# A nanobody against an archaeal DUF45 protein

An aspartate on a short loop, with a helical tyrosine on either side, marked the nanobody's site on this archaeal DUF45 domain-containing protein. Nothing here was measured at the bench: all structures and effects on binding were computed predictions.

Target sequence: MSQSKSGPKDGFQEAEFQRTIVRLIAMERKPEEALDALCSHYRVERPALRIGLPRGEKKALGCYVHRERTIYISSEEYLFDPYVLIHEFYHHLRHVGGKHRGTERHARDFALSFLRNAQGTAASRSDVTC

Starting nanobody: QVQLVESGGGSVQAGGSLRLSCAASGNISSIAVMGWFRQAPGKEREGVAALLTEVGYAYYADSVKGRFTVSLDNAKNTVYLQMNSLKPEDTALYYCAASNNEAVVGFLRPSRYDYWGQGTQVTVSA

Predicted structure:
Amino acid sequence: MSQSKSGPKDGFQEAEFQRTIVRLIAMERKPEEALDALCSHYRVERPALRIGLPRGEKKALGCYVHRERTIYISSEEYLFDPYVLIHEFYHHLRHVGGKHRGTERHARDFALSFLRNAQGTAASRSDVTC
Amino acid sequence: QVQLVESGGGSVQAGGSLRLSCAASGNISSIAVMGWFRQAPGKEREGVAALLTEVGYAYYADSVKGRFTVSLDNAKNTVYLQMNSLKPEDTALYYCAASNNEAVVGFLRPSRYDYWGQGTQVTVSA
């Protein structure tokens, strides 16, 4: 039985998890560890993560290839952009755990939910080093 | 149509601070991202900071991280750029920009923005 996300639950722990994911990607620059944590949390198999784009794909910052179960990120710069990585992870999550329809709007909302919870942690302190 | 009006530019000495404002008006309910850009003479326009308005998450160019802060006042539909520890190389015409699309494209790229202000000059003297 998959975990239900409907109705109120321990939102504090979910928000803390989401903040941790964003920190791992953007601040600690550890996207592989972030994927490991995401896969453990959502109980899905680990997708491969590769720099570059698949043949024929030229304009995306990232993409998910269903047949390969692989997330492609176009360059190292975007590898540490939590919006991009989490967005593509959602496509993996839907591929291995559900229907694929309507995915771009849902992927956007999924990624934004993580960033919303990180705003209170990252933006309010200005502890970023140049 | 969305209208953007910048203010707060001026001249300061190196090490000083300025706060830029960008007031948005018109069909603003669909604005998904607002950004600050700058252009020095003879150079291309470059991204400085961007804010995803729904969630308040910010992106910064490496050259300004730790010195500049972008923020949003929802009640006034105004985005601010607080600029601290200013350097002569920060001298530029600063633009506010907005887009109604937060699709997966770099938020510091000028080409993804549809609406632009007139710009406000920032001059930092040694």
């Amino acid at each position: 039985m998959s975990q239900s996300k409907s109705g109120p639950k321990d939102g504090f722990q979910e928000a803390e998890f989401q903040r941790t994911i964003v920190r791992l990607i953007a601040m600690e620059r550890k996207p592989e560890e972030a994927l490991d944590a995401l896969c453990s949390h959502y109980r899905v198999e680990r997708p491969a993560l590769r720099i570059g784009l698949p043949r024929g794909e030229k304009k995306a910052l990232g993409c998910y290839v269903h047949r390969e179960r692989t997330i492609y990120i176009s360059s190292e710069e975007y590898l540490f952009d939590p919006y991009v990585l989490i967005h593509e992870f959602y496509h993996h999550l839907r591929h291995v755990g559900g229907k694929h329809r309507g995915t771009e709007r849902h992927a956007r909302d999924f990624a934004l939910s993580f960033l919303r919870n990180a705003q209170g942690t990252a933006a309010s302190r200005s502890d970023v080093t140049c | 149509q969305v209208q953007l009006v910048e203010s707060g530019g001026g001249s300061v000495q190196a090490g000083g601070s300025l706060r830029l404002s960008c007031a948005a008006s018109g069909n603003i309910s669909s604005i998904a991202v607002m950004g600050w850009f700058r252009q020095a003479p003879g150079k291309e326009r470059e991204g400085v900071a961007a804010l995803l308005t729904e969630v308040g998450y910010a992106y910064y160019a490496d050259s300004v991280k730790g010195r500049f802060t972008v923020s949003l006042d929802n009640a006034k539909n105004t985005v601010y750029l607080q600029m601290n520890s200013l350097k002569p190389e920060d001298t530029a015409l600063y633009y506010c920009a907005a887009s109604n699309n937060e699709a997966v494209v770099g938020f510091l790229r000028p080409s993804r923005y549809d609406y632009w202000g007139q710009g406000t000059q920032v001059t930092v003297s040694a």

Numbering ran sequentially along each chain, not by an antibody scheme. In the starting model, the binder's CDR2 hydrogen-bonded through Y59 to that aspartate, target D81. Binder Y57 rested against target V22 and L115, binder V55 lay on target L112 and R116, and binder E54 formed a salt bridge with the same arginine. In CDR3, binder E102 paired with target R108, binder V104 sat against target Y83, V84 and H87, and binder R109 hydrogen-bonded to target Y78. Each variant was compared with its parent sequence, the best design up to that point.

## The CDR loops along the target helices

V33A+A58P+A103I, one substitution in each CDR, scored below the parent sequence. None of the original residues held a steady contact, and the new proline only grazed target Q119. The nanobody shifted, bringing its Y57 onto target A118 and its V105 onto target Y78, while its V55 left target L112. That lost hydrophobic packing may have outweighed the additions.

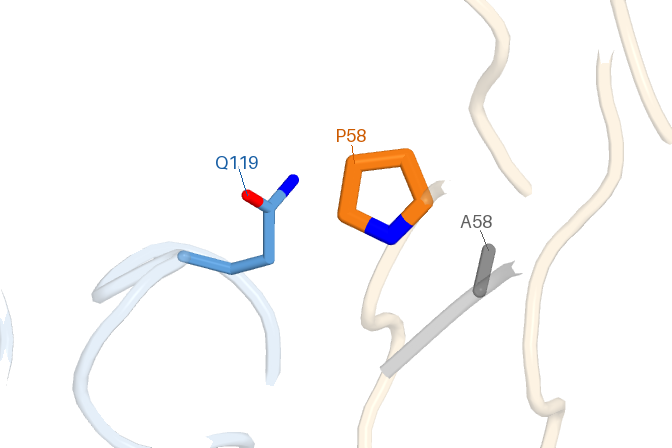
Binder A58P near target Q119, with the old side chain gray, the new one orange and target residues blue. These views use one predicted model apiece and draw its polar contacts as dashes; the text counts only contacts that most of the models share.

G56N+V104L left the prediction essentially unchanged and was not kept. In CDR2, the asparagine lost the glycine's faint contact with target Q119 and A123. In CDR3, the longer leucine gave up the valine's packing against target Y83, V84 and H87, which suggested that this packing was dispensable.

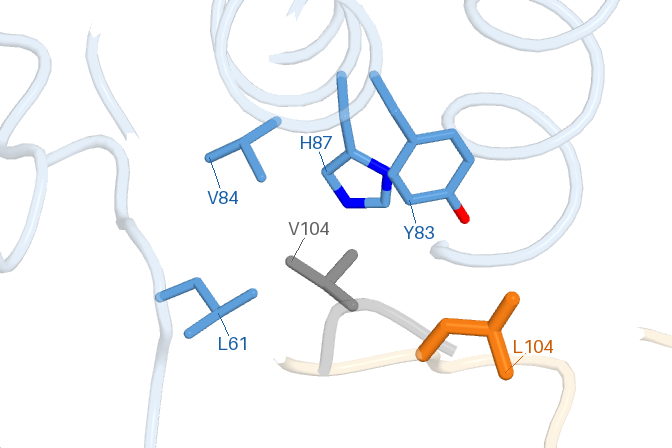
Binder V104L beside target L61, Y83, V84 and H87.

E54W+G106F brought a large predicted loss, and the nanobody could not be placed reliably. Tryptophan removed the charge that had paired with target R116, while phenylalanine put a ring where a CDR3 glycine had skimmed target L61 and Y78. Either the missing salt bridge or the added bulk could have been responsible.

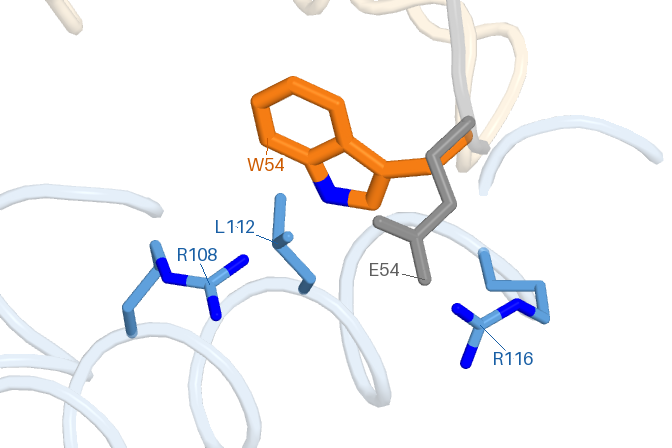
Binder E54W, laid onto the parent's pose, with target R108, L112 and R116.

T53V+A58P+F107P was predicted to stabilize the complex and became the parent sequence. Positions 53 and 58 in CDR2 had no steady contact before or after, and the CDR3 proline merely brushed target D81, so direct contacts did not explain the gain. Prolines restrict the backbone and may have favored a useful loop shape. In the shifted pose, binder E54 bridged target R108 and R116, and binder R109 paired with target E77.

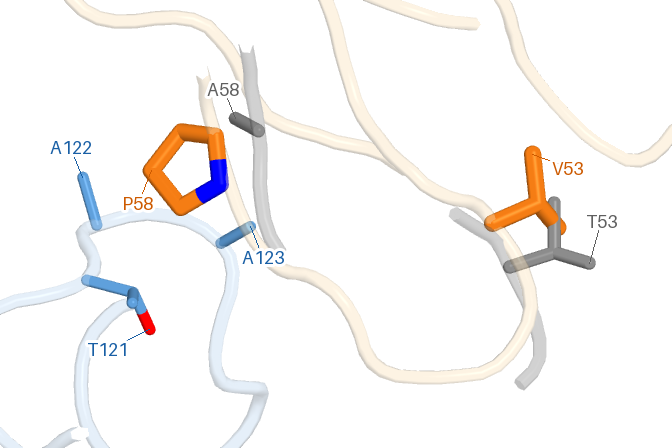
Binder A58P and T53V near target T121, A122 and A123.

## The charged contacts and their neighbors

The predicted effect of S99D+A103I+D114A, all in CDR3, was strongly negative. These positions stayed off the target, but the pose moved: binder E102 gained a salt bridge to target R108 and binder V105 met target Y78, while binder R109 lost its bridge to target E77. Moving a negative charge and adding bulk may have reshaped the loop.

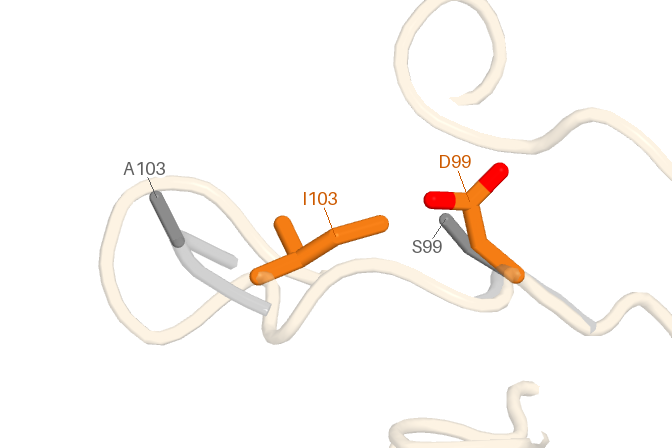
Binder A103I and S99D, with the parent laid onto the new pose and no target residue close enough to draw.

L51V+L52Y, in CDR2, scored far below the parent sequence. Position 51 made no steady contact with either side chain, and the tyrosine lost the light touch of binder L52 on target L112 and L115. As the pose shifted, binder R109 lost both its hydrogen bond and its packing with target Y78. A change in one loop thus seemed to unsettle another.

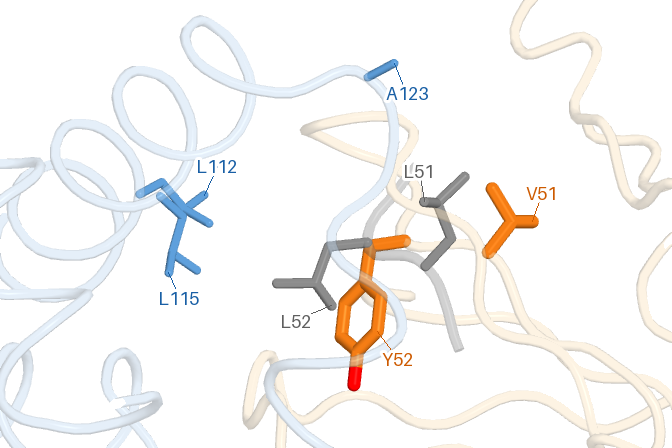
Binder L52Y and L51V with target L112, L115 and A123.

L52F+E54Q+R109Q was predicted to bind much more weakly, and no dependable pose emerged. Binder E54 had paired with target R108 and R116, and binder R109 with target E77. Glutamine can hydrogen-bond but cannot form salt bridges, so lost charge pairing in both loops was a plausible cause, although the ring at binder position 52 may also have contributed.

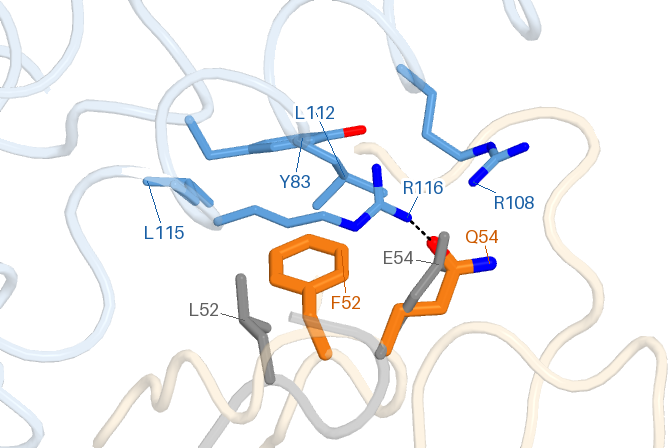
Binder E54Q and L52F among target Y83, R108, L112, L115 and R116.

## CDR2 and the hydrophobic patch

Y57A+P58V+G106F was predicted to destabilize the complex severely. The ring of binder Y57 had covered target V22, P82 and L115, whereas alanine reached none of them, and position 58 remained out of contact. The nanobody adopted a different pose, with its new F106 against target E77. That contact apparently could not replace a ring spread across a nonpolar surface.

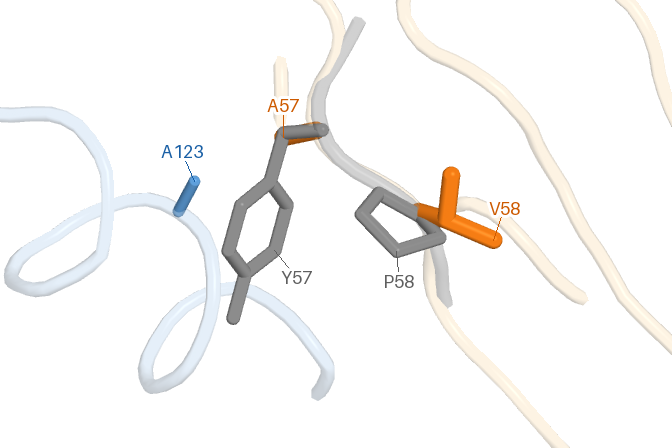
Binder Y57A and P58V near target A123, with the parent laid onto the new pose.

For Y57W+G106Y+R112K, the predicted loss was also large, with no trustworthy placement. Tryptophan kept binder position 57 aromatic but may have been too broad for the patch. In CDR3, tyrosine replaced a flexible glycine close to the target, and lysine preserved the charge of an arginine that had only grazed target K59 and L61. Their effects could not be separated.

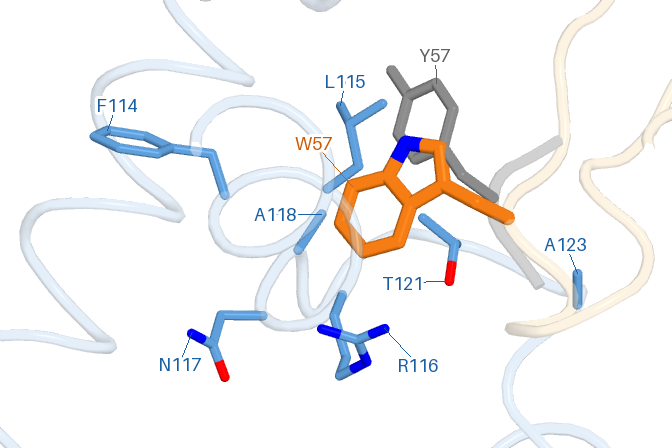
Binder Y57W, laid onto the parent's pose, with target residues including L115, R116 and A118.

L51P+Y57V scored far below the parent sequence and left the pose unresolved. Valine is hydrophobic, but probably too short to span target V22, P82 and L115 as the tyrosine had. Binder L51 had no steady target contact, though a proline there could have distorted the strand leading into CDR2.

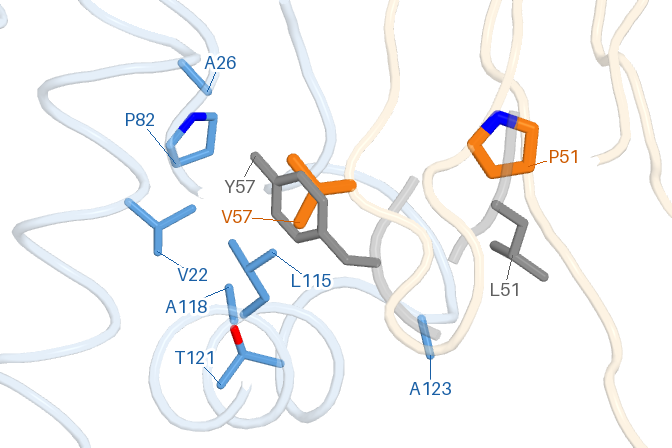
Binder Y57V and L51P with target residues including V22, A26, P82 and L115.

Y57L+V104L had a strongly negative predicted effect, again without a reliable pose. Binder V104 only brushed target Y83 in this parent, and V104L had been tolerated earlier alongside G56N. Suspicion therefore fell on Y57L, whose branched side chain lacked the flat face of a ring, although the earlier parent had been different.

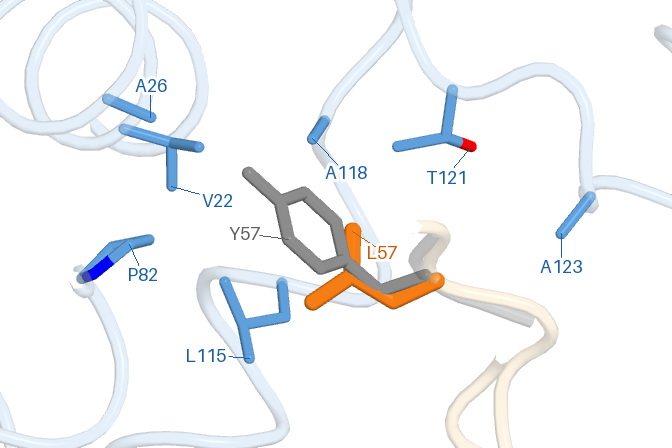
Binder Y57L, laid onto the parent's pose, with target residues including V22, P82 and L115.

With L51I+V55K+R112Y, predicted binding was much weaker and the placement uncertain. Binder V55 had lain against target L112 and R116, so lysine would have brought a positive charge beside a leucine and an arginine, a poor match for both. The other substitutions changed a residue without steady contact and one at the CDR3 fringe, and neither could be excluded.

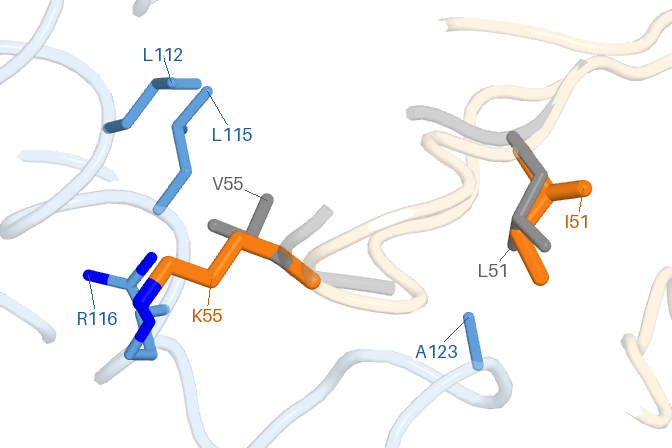
Binder V55K and L51I, laid onto the parent's pose, with target L112, L115, R116 and A123.

## Around target Y78 and D81

V33T+P58A+P107Y, which removed both introduced prolines, was predicted to destabilize the complex. Position 33 stayed off the target, the alanine grazed target Q119, and the tyrosine lost the proline's slight contact with target D81. In the shifted pose, binder Y57 left target V22 and P82 and met Q119, and binder Y59 lost its hydrogen bond to target D81. Binder L52 gained packing on target L112, while binder E54 approached the like charge of target D109. This was consistent with the prolines helping to position their neighbors.

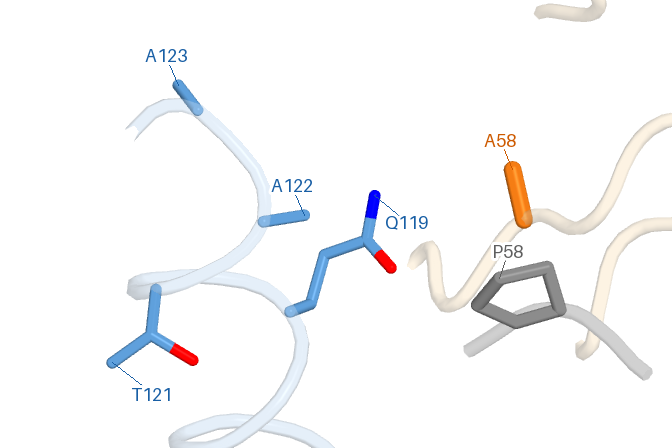
Binder P58A near target Q119, T121, A122 and A123.

V105L+P107Q, in CDR3, gave a large predicted loss. Binder V105 had nestled against target L61, Y83 and V84, but leucine only skimmed target D81 and L115, suggesting that the site suited the shorter side chain. The pose shifted, and neither the glutamine's packing on target Y78 nor a salt bridge from binder E102 to target R108 made up the difference.

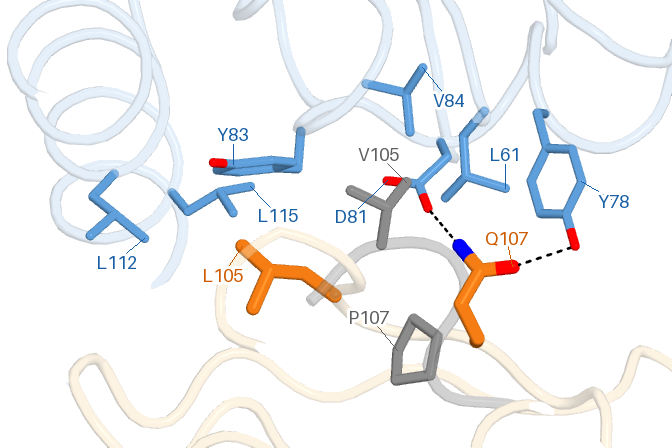
Binder V105L and P107Q with target residues including L61, Y78, D81, Y83 and V84.

L51F+Y59M+V105M scored far below the parent sequence and produced no convincing pose. Methionine lacked the hydroxyl of binder Y59, which had hydrogen-bonded to target D81 and lain against it. At binder position 105, a long flexible chain replaced the compact valine. Either change could have mattered, as could the extra bulk at position 51.

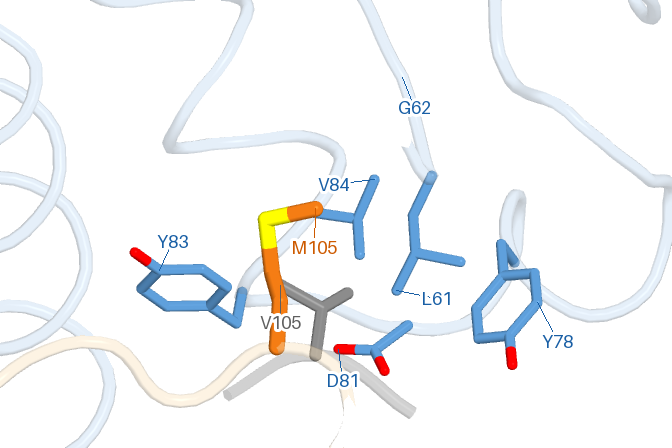
Binder V105M with target L61, G62, Y78, D81, Y83 and V84.

V33A+S99D yielded a predicted gain and was carried forward. Neither the CDR1 nor the CDR3 position held a steady target contact before or after, so the effect was presumably indirect. The pose shifted, setting binder V104 against target K59 and giving binder G106 a backbone hydrogen bond to target Y78, while binder R109 stopped packing on that tyrosine. Each substitution had appeared earlier in a lower-scoring variant containing A103I, which cast suspicion on the isoleucine without isolating it.

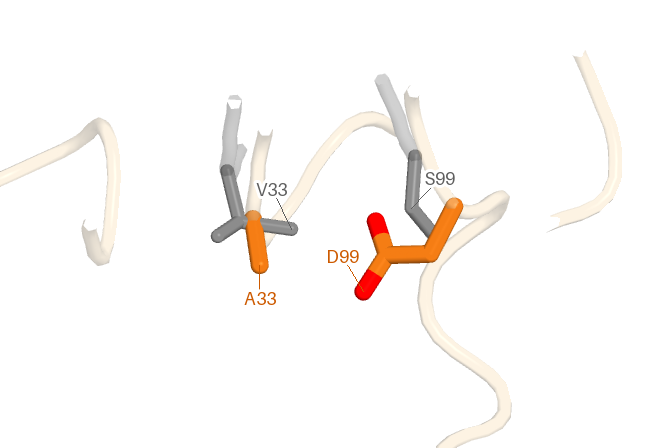
Binder V33A and S99D, with no target residue close enough to draw.

## The interface as a whole

The best design combined V33A+T53V+A58P+S99D+F107P. It scored far above the starting nanobody, and its interface was predicted with moderate confidence.

Final nanobody: QVQLVESGGGSVQAGGSLRLSCAASGNISSIAAMGWFRQAPGKEREGVAALLVEVGYPYYADSVKGRFTVSLDNAKNTVYLQMNSLKPEDTALYYCAADNNEAVVGPLRPSRYDYWGQGTQVTVSA

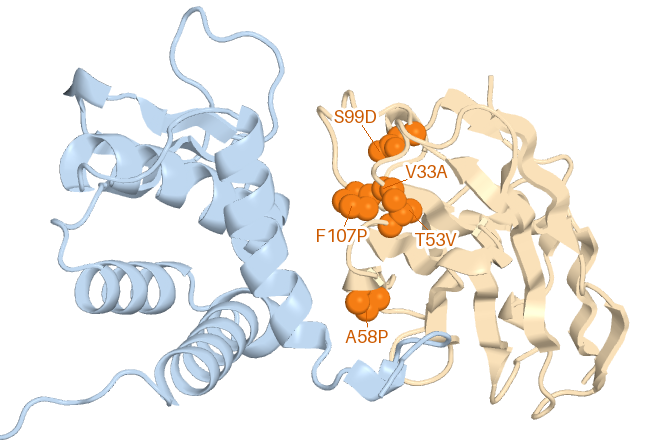
The final complex, with the target pale blue, the binder pale orange and side chains that differ from the start as orange spheres.

The predictions favored keeping the main contact residues and adjusting the loops around them. In the binder's CDR2, that meant a tyrosine at 57 over target V22, P82 and L115, another at 59 hydrogen-bonding to target D81, and modest aliphatic side chains at 52 and 55, against target Y83 and L112 respectively. An acid at binder position 54 matched target R108 and R116, despite the nearby target D109. In CDR3, they favored an arginine at 109 for target E77, a compact valine at 105, and a glycine at 106 whose backbone reached target Y78. Prolines at binder positions 58 and 107, with A33, V53 and D99, appeared to help indirectly, though only as groups.

The predictions disfavored variants that replaced either contact tyrosine, neutralized the binder's charges at 54 and 109, put lysine at 55, altered L51, or added rings at 52 or 106. Because every variant combined substitutions, these preferences remained inferences, best supported where different replacements pointed the same way, as at binder Y57.